Target: DUF493 domain-containing protein from Flavobacteriales bacterium: MDKYKGLKEKLSKQEFPCKYMFKFIITQAKLVELNPYFKDAQIKTKPSSKGTYISFTAVVIAVSADEIIERYKSLSHIEGLISL

Starting nanobody, numbered sequentially along the chain: QVQLAETGGGLVQPGGARTLSCAASESISSFVAMGWYRQAPGKPRELVAEITINGYKIYGDSLKGRFTISRDNAANTVNLQMNNLAPEDTALYYCNAFSYEGDDFIDYWGQGTQVTVSS

In silico complex, binder last:
Amino acid sequence: MDKYKGLKEKLSKQEFPCKYMFKFIITQAKLVELNPYFKDAQIKTKPSSKGTYISFTAVVIAVSADEIIERYKSLSHIEGLISL
Amino acid sequence: QVQLAETGGGLVQPGGARTLSCAASESISSFVAMGWYRQAPGKPRELVAEITINGYKIYGDSLKGRFTISRDNAANTVNLQMNNLAPEDTALYYCNAFSYEGDDFIDYWGQGTQVTVSS
């Protein structure tokens, strides 16, 4: 029932605070929807050779597993966002 | 090595319809996206349609509305339904799939299937 169960299990082994890396694939056209969610992060982007897609890497300092989970939940409405 | 096989090409009359199919040698759920590009003689290759692993669809600017992309997980294919075909749709249609590994995009291409629209 909880789609974040596997991630929660992995994070239960993590000491906090820690650096956490979010990695996504998103279309170039929808990148503007993703940026506001990571203004507090160190961001790296890399376009696909065809230019249609962007790999988006954001490193944050996370203080808890719940913070990471809530970040994923806040992004769940963005169509075409692929979490890596 | 990933293999992509296109089927469904051939000769079609103007106004006609045709379904292209792309079968993959591994699960299509292992790719970030799959789709179709086309190239007419003397023109650059252009996007026709793509579908991402989570179902988001992207169409070329001039093609939306006449063409529909879909994924069939049971058949392990990505399909392109083309309606109301016109001579300007004549091209070699390529299946493409790509993955993201080791911080790089990796593209796989089929050999292409010819669609020829003539009166």

All structures and binding effects here were computed, not measured, and may be mistaken.

## Candidate 1: N54T

With N54T, predicted binding was unaffected. In CDR2, Asn54 had hydrogen-bonded to the backbone of target Leu81, whereas threonine only grazed target Leu81 and Ile82. The bond appeared dispensable, and the starting design remained the parent sequence.

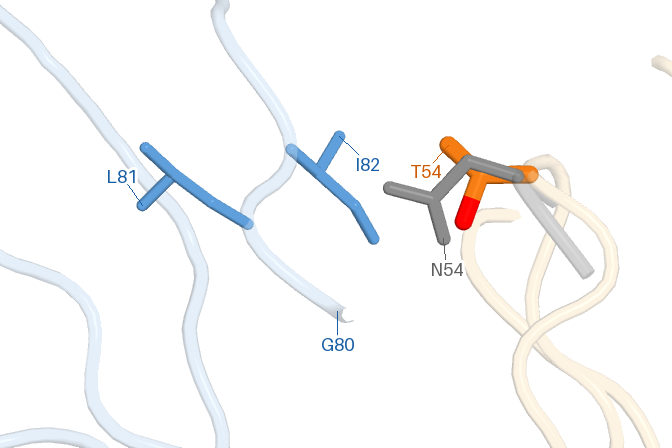
N54T near target Gly80, Leu81 and Ile82, with the old side chain gray, the new one orange and target residues blue. Only one of the repeated predictions is pictured each time, with dashes for its possible hydrogen bonds; the text follows the consensus of the predictions, so the two can differ.

## Candidate 2: Y56F and F105Y

Judged against the parent sequence, the Y56F and F105Y variant's modelled hold was neither firmer nor looser. In CDR2, Phe56 kept target Glu79 and Gly80 but lost Thr27 and Lys30. In CDR3, Tyr105 gave up packing against target Ile25, Tyr53 and Ser55 while adding hydrogen bonds to the backbone of Lys46, Ser48 and Ser55. Gains and losses may have cancelled, and neither change was kept.

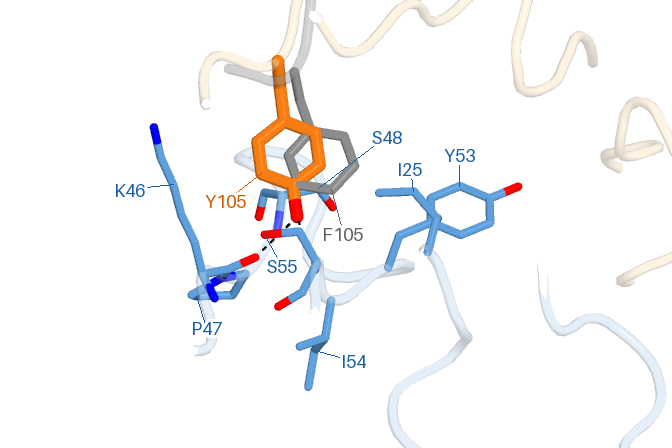
F105Y with target Ile25, Lys46, Pro47, Ser48, Tyr53 and Ser55.

## Candidate 3: I58G

Introducing I58G gave looser predicted binding. Ile58 in CDR2 had rested against target Thr27 and Tyr53, and with glycine the complex could not be modelled reliably. Glycine removes the side chain and makes the backbone more flexible, either of which could have hurt. The change was dropped.

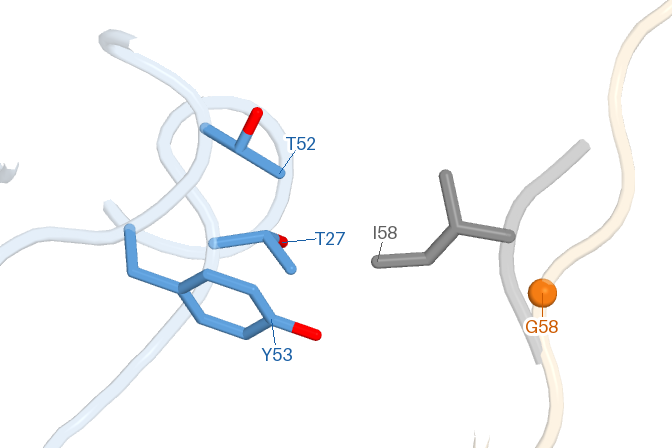
I58G with target Thr27, Thr52 and Tyr53.

## Candidate 4: A33I and N54V

With A33I and N54V, the binder was predicted to grip about as well as before. In CDR1, Ile33 pressed against target Tyr53, which alanine had hardly reached. Val54 traded the backbone hydrogen bond for packing against target Gly80 and Ile82. Nearby contacts shifted too, with binder Phe98 moving from target Tyr53 to Lys50, so the added bulk seemed mostly to redistribute packing. Neither change was retained.

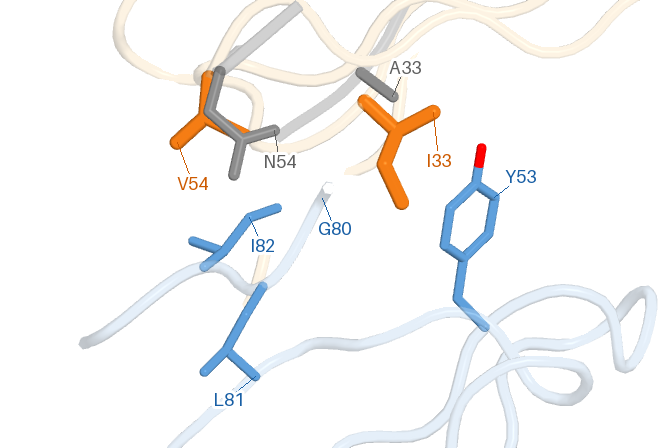
A33I and N54V with target Tyr53, Gly80, Leu81 and Ile82.

## Candidate 5: A33M and F105Q

Benchmarked against the parent sequence, the A33M and F105Q variant ranked lower for predicted binding and had no dependable placement on the target. Binder Phe105 had covered target Ile25, Pro47, Ser48, Tyr53 and Ser55, a patch that polar, flexible glutamine may fill poorly. Methionine at binder position 33 could also have crowded target Tyr53. Both changes were discarded.

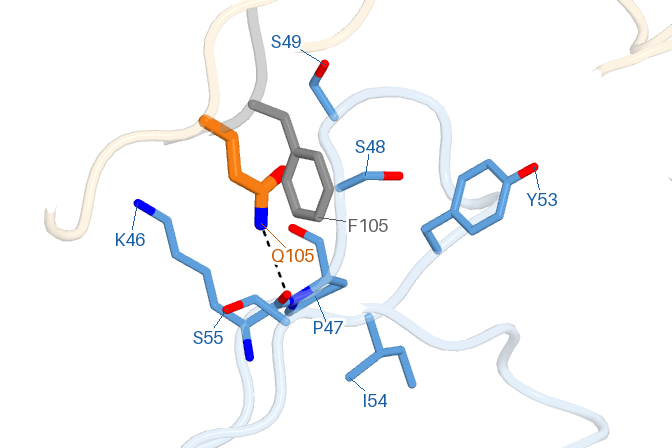
F105Q with target Pro47, Ser48, Tyr53 and Ser55.

## Candidate 6: E50W

When introduced into this binder, E50W impaired predicted binding. Glu50 in CDR2 had formed a salt bridge with target Lys50, and both hydrogen-bonded to and packed against target Tyr53. Tryptophan left the docking uncertain, perhaps because it is bulky and lacks the carboxylate that served both partners. Glutamate stayed.

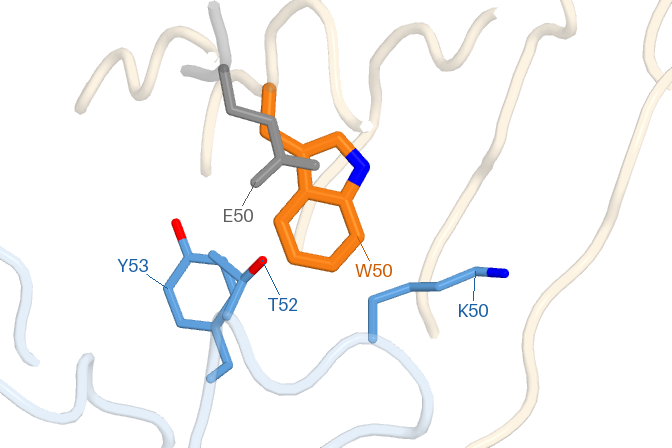
E50W with target Lys50, Thr52 and Tyr53.

## Candidate 7: Y100V

With Y100V, predicted binding improved. Tyr100 in CDR3 had lain against target Ile25, Ser55 and Leu84 and hydrogen-bonded to Ser55. Valine kept only the two hydrophobic partners, suggesting that a compact nonpolar group suited this spot. Elsewhere, binder Phe105 reached target Ile54 and binder Tyr37 gained a hydrogen bond to target Thr52, while binder Asp103 and Asp107 each lost a hydrogen bond. This candidate became the parent sequence.

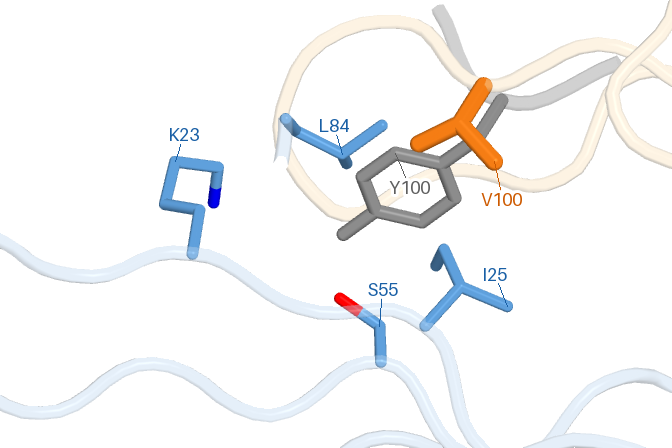
Y100V with target Ile25, Ser55 and Leu84.

## Candidate 8: D103Y and D104A

Judged against the parent sequence, the D103Y and D104A variant's modelled hold was looser. In CDR3, Asp103 had formed salt bridges with target Lys23 and Lys44, and Asp104 with Lys46. Tyr103 instead leaned on target Met21 and Thr57, and Ala104 made no lasting contact. The new packing probably could not replace charge pairing with this lysine cluster, so both aspartates stayed.

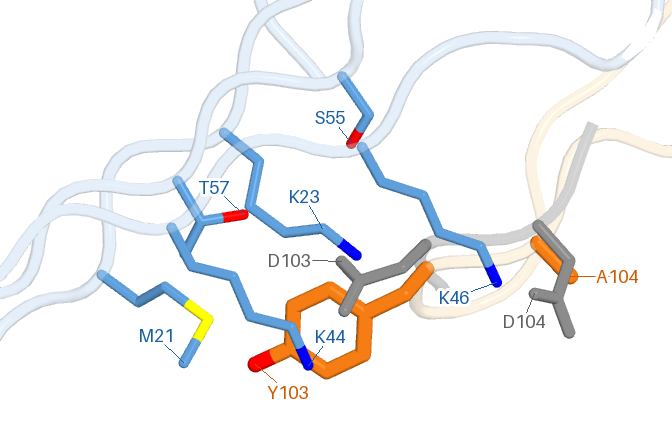
D103Y and D104A with target Met21, Lys23, Lys44, Lys46 and Thr57.

## Candidate 9: F105W and I106T

Introducing F105W and I106T gave much looser predicted binding, with no trustworthy arrangement of the complex. In CDR3, Phe105 had been closely surrounded by target residues, while Ile106 had made no consistent contact. The larger ring may not have fitted this setting, or threonine may have unsettled the loop. Neither change was carried forward.

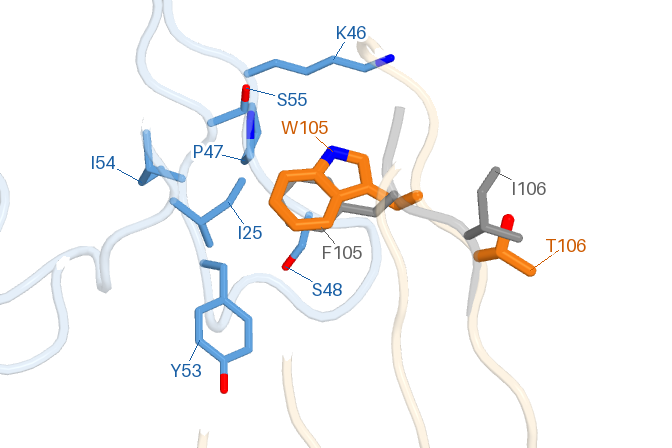
F105W and I106T with target Ile25, Pro47, Ser48 and Tyr53.

## Candidate 10: A33I and D107S

With A33I and D107S, the binder was predicted to grip far worse, and its position became uncertain. Asp107 in CDR3 had formed a salt bridge with target Lys50, which neutral serine cannot do. A33I had been tolerated in candidate 4, so suspicion fell on the lost charge, although that earlier test had a different parent sequence and accompanying change. Both changes were dropped.

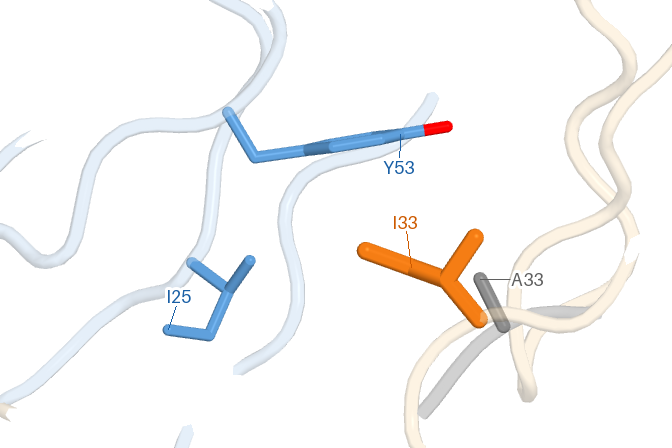
A33I with target Ile25 and Tyr53.

## Candidate 11: V100H and G102A

Benchmarked against the parent sequence, the V100H and G102A variant ranked lower for predicted binding. In CDR3, His100 kept target Ile25, lost Leu84 and hydrogen-bonded to Ser55, as tyrosine once had. Ala102 lost glycine's faint contact with target Lys23 and Ser55. The result fitted a preference for a small nonpolar residue at binder position 100, but alanine might also have strained the loop. Neither change was kept.

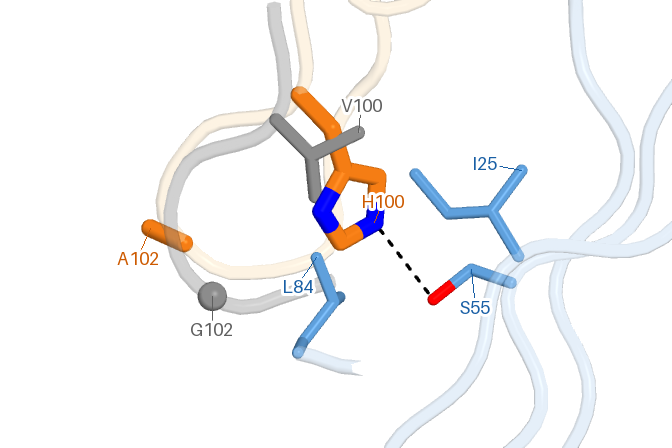
V100H and G102A with target Ile25, Ser55 and Leu84.

## Candidate 12: Y56F

When introduced alone, Y56F had no appreciable effect on predicted binding. Both rings packed against target Glu79 and Gly80, so the hydroxyl of binder Tyr56 appeared to add little. The parent sequence stood.

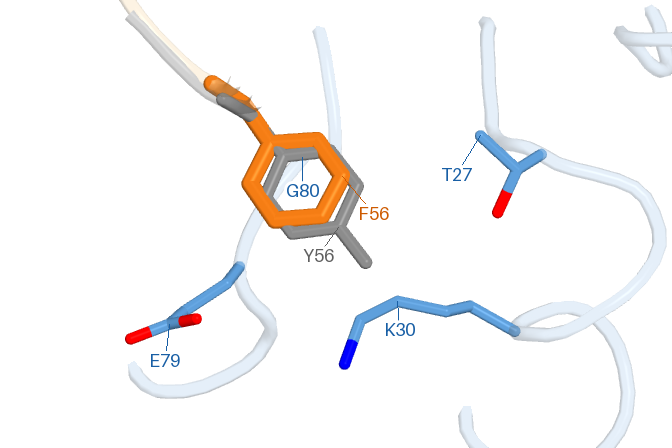
Y56F with target Thr27, Lys30, Glu79 and Gly80.

## Candidate 13: F105W

With F105W alone, predicted binding suffered badly. Binder Phe105 had nestled among target Ile25, Pro47, Ser48, Tyr53, Ile54 and Ser55, whereas tryptophan yielded no credible docking. I106T had therefore not been needed for the drop in candidate 9. The larger ring may have lacked room among its neighbours in this parent sequence, and it was not kept.

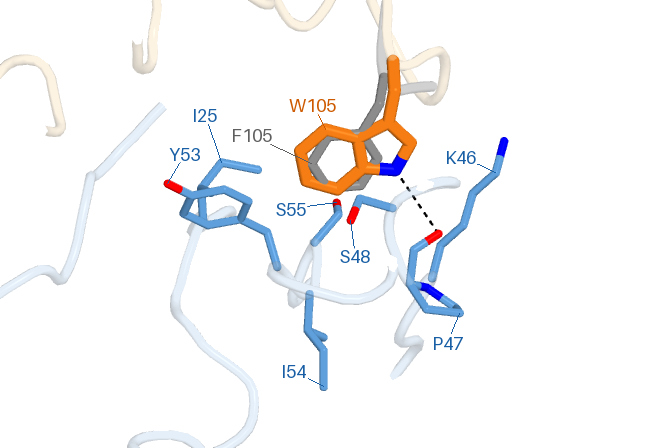
F105W with target Ile25, Pro47, Ser48, Tyr53, Ile54 and Ser55.

## Candidate 14: I58A

Judged against the parent sequence, the I58A variant's modelled hold was far looser, and the binder could not be placed with confidence. Alanine lacks glycine's unusual flexibility, so the two truncations together pointed to lost packing against target Thr27 and Tyr53 as the likely cause. Binder Ile58 stayed.

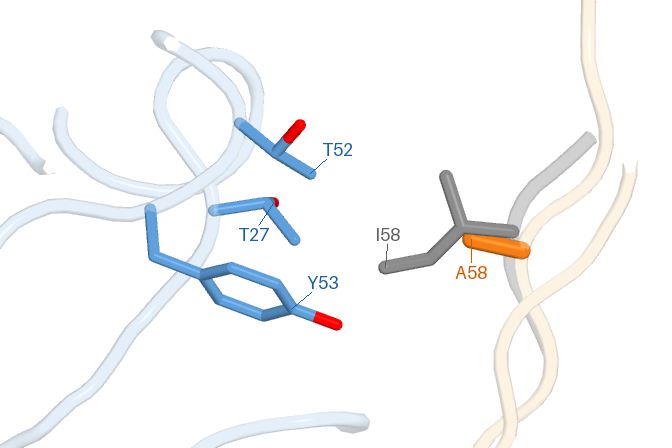
I58A with target Thr27, Thr52 and Tyr53.

## Candidate 15: N96D

Introducing N96D gave tighter predicted binding. At the base of CDR3, Asn96 had touched and hydrogen-bonded to target Lys50. Aspartate, nearly identical in shape, kept the packing and formed a salt bridge, which plausibly explained the gain. Binder Asp107 also regained its hydrogen bond to target Ser49 and packed against Lys50. This candidate became the parent sequence.

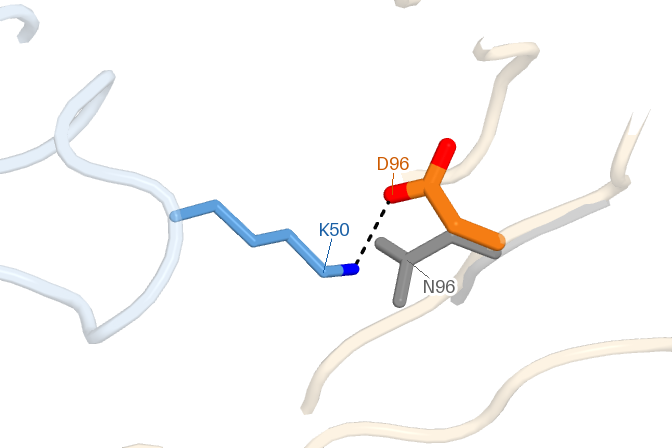
N96D with target Lys50.

## Candidate 16: F98L and F105W

With F98L and F105W, the binder was predicted to grip better. In CDR3, Leu98 kept target Tyr53 but gave up Ile25. Trp105 retained all of phenylalanine's packing partners and added hydrogen bonds to the backbone of target Lys46 and Pro47.

The smaller leucine may have made room for the ring that had fared so poorly before. However, F98L was never tried alone, and Asp96 was now present too, so the credit could not be assigned. Both changes entered the parent sequence.

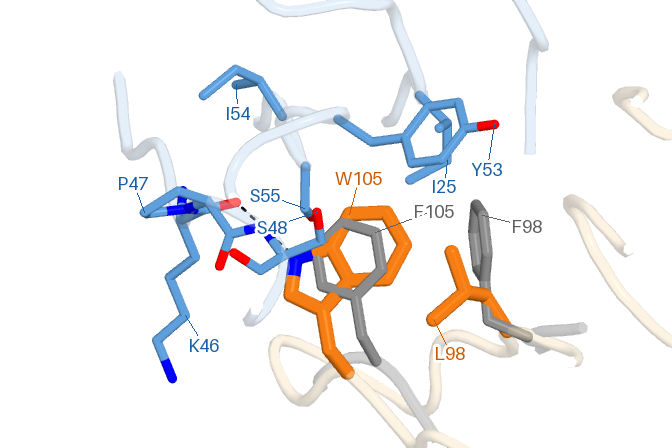
F98L and F105W with target Ile25, Lys46, Pro47 and Tyr53.

## Candidate 17: Y56F

Benchmarked against the new parent sequence, the Y56F variant ranked about equally for predicted binding. Either ring lay against target Thr27, Glu79 and Gly80, again suggesting that the hydroxyl mattered little. The change was not adopted.

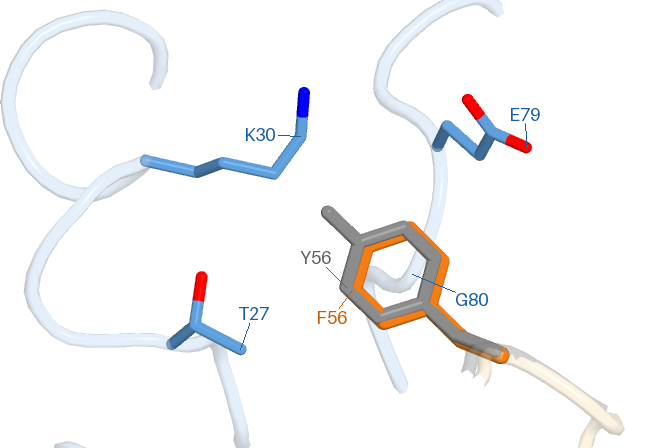
Y56F with target Thr27, Glu79 and Gly80.

## Best design and the target's preferences

Candidate 16 was the best overall, carrying N96D, F98L, Y100V and F105W. Its predicted binding was far better than that of the starting design, and its interface was modelled with moderate confidence.

Final sequence: QVQLAETGGGLVQPGGARTLSCAASESISSFVAMGWYRQAPGKPRELVAEITINGYKIYGDSLKGRFTISRDNAANTVNLQMNNLAPEDTALYYCDALSVEGDDWIDYWGQGTQVTVSS

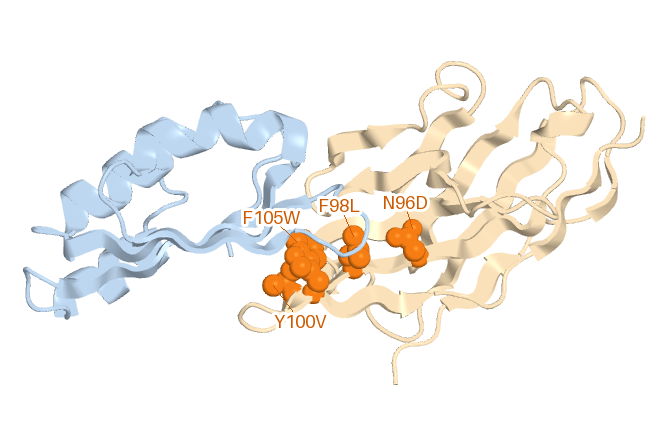
The final complex, with the target pale blue, the binder pale orange and side chains that differ from the start as orange spheres.

The predictions favored well-fitted hydrophobic packing around target Ile25 and Tyr53. That meant a branched side chain at binder position 58, compact valine at 100 and an aromatic ring at 105. Tryptophan there was favored only alongside Leu98 and Asp96, so ring size had to be judged together with its neighbours.

They also favored acidic residues facing the target's lysines: binder Asp103 and Asp104 toward Lys23, Lys44 and Lys46, and binder Glu50, Asp96 and Asp107 around Lys50. The salt bridges to target Lys50 were not evident in the final model, making those individual pairings less certain.

Binder position 54 tolerated asparagine, threonine or valine, and position 56 either tyrosine or phenylalanine. The predictions argued against truncating binder Ile58, removing the interface's acidic side chains, placing a large polar ring at 100, or enlarging 105 to tryptophan with its surroundings unchanged.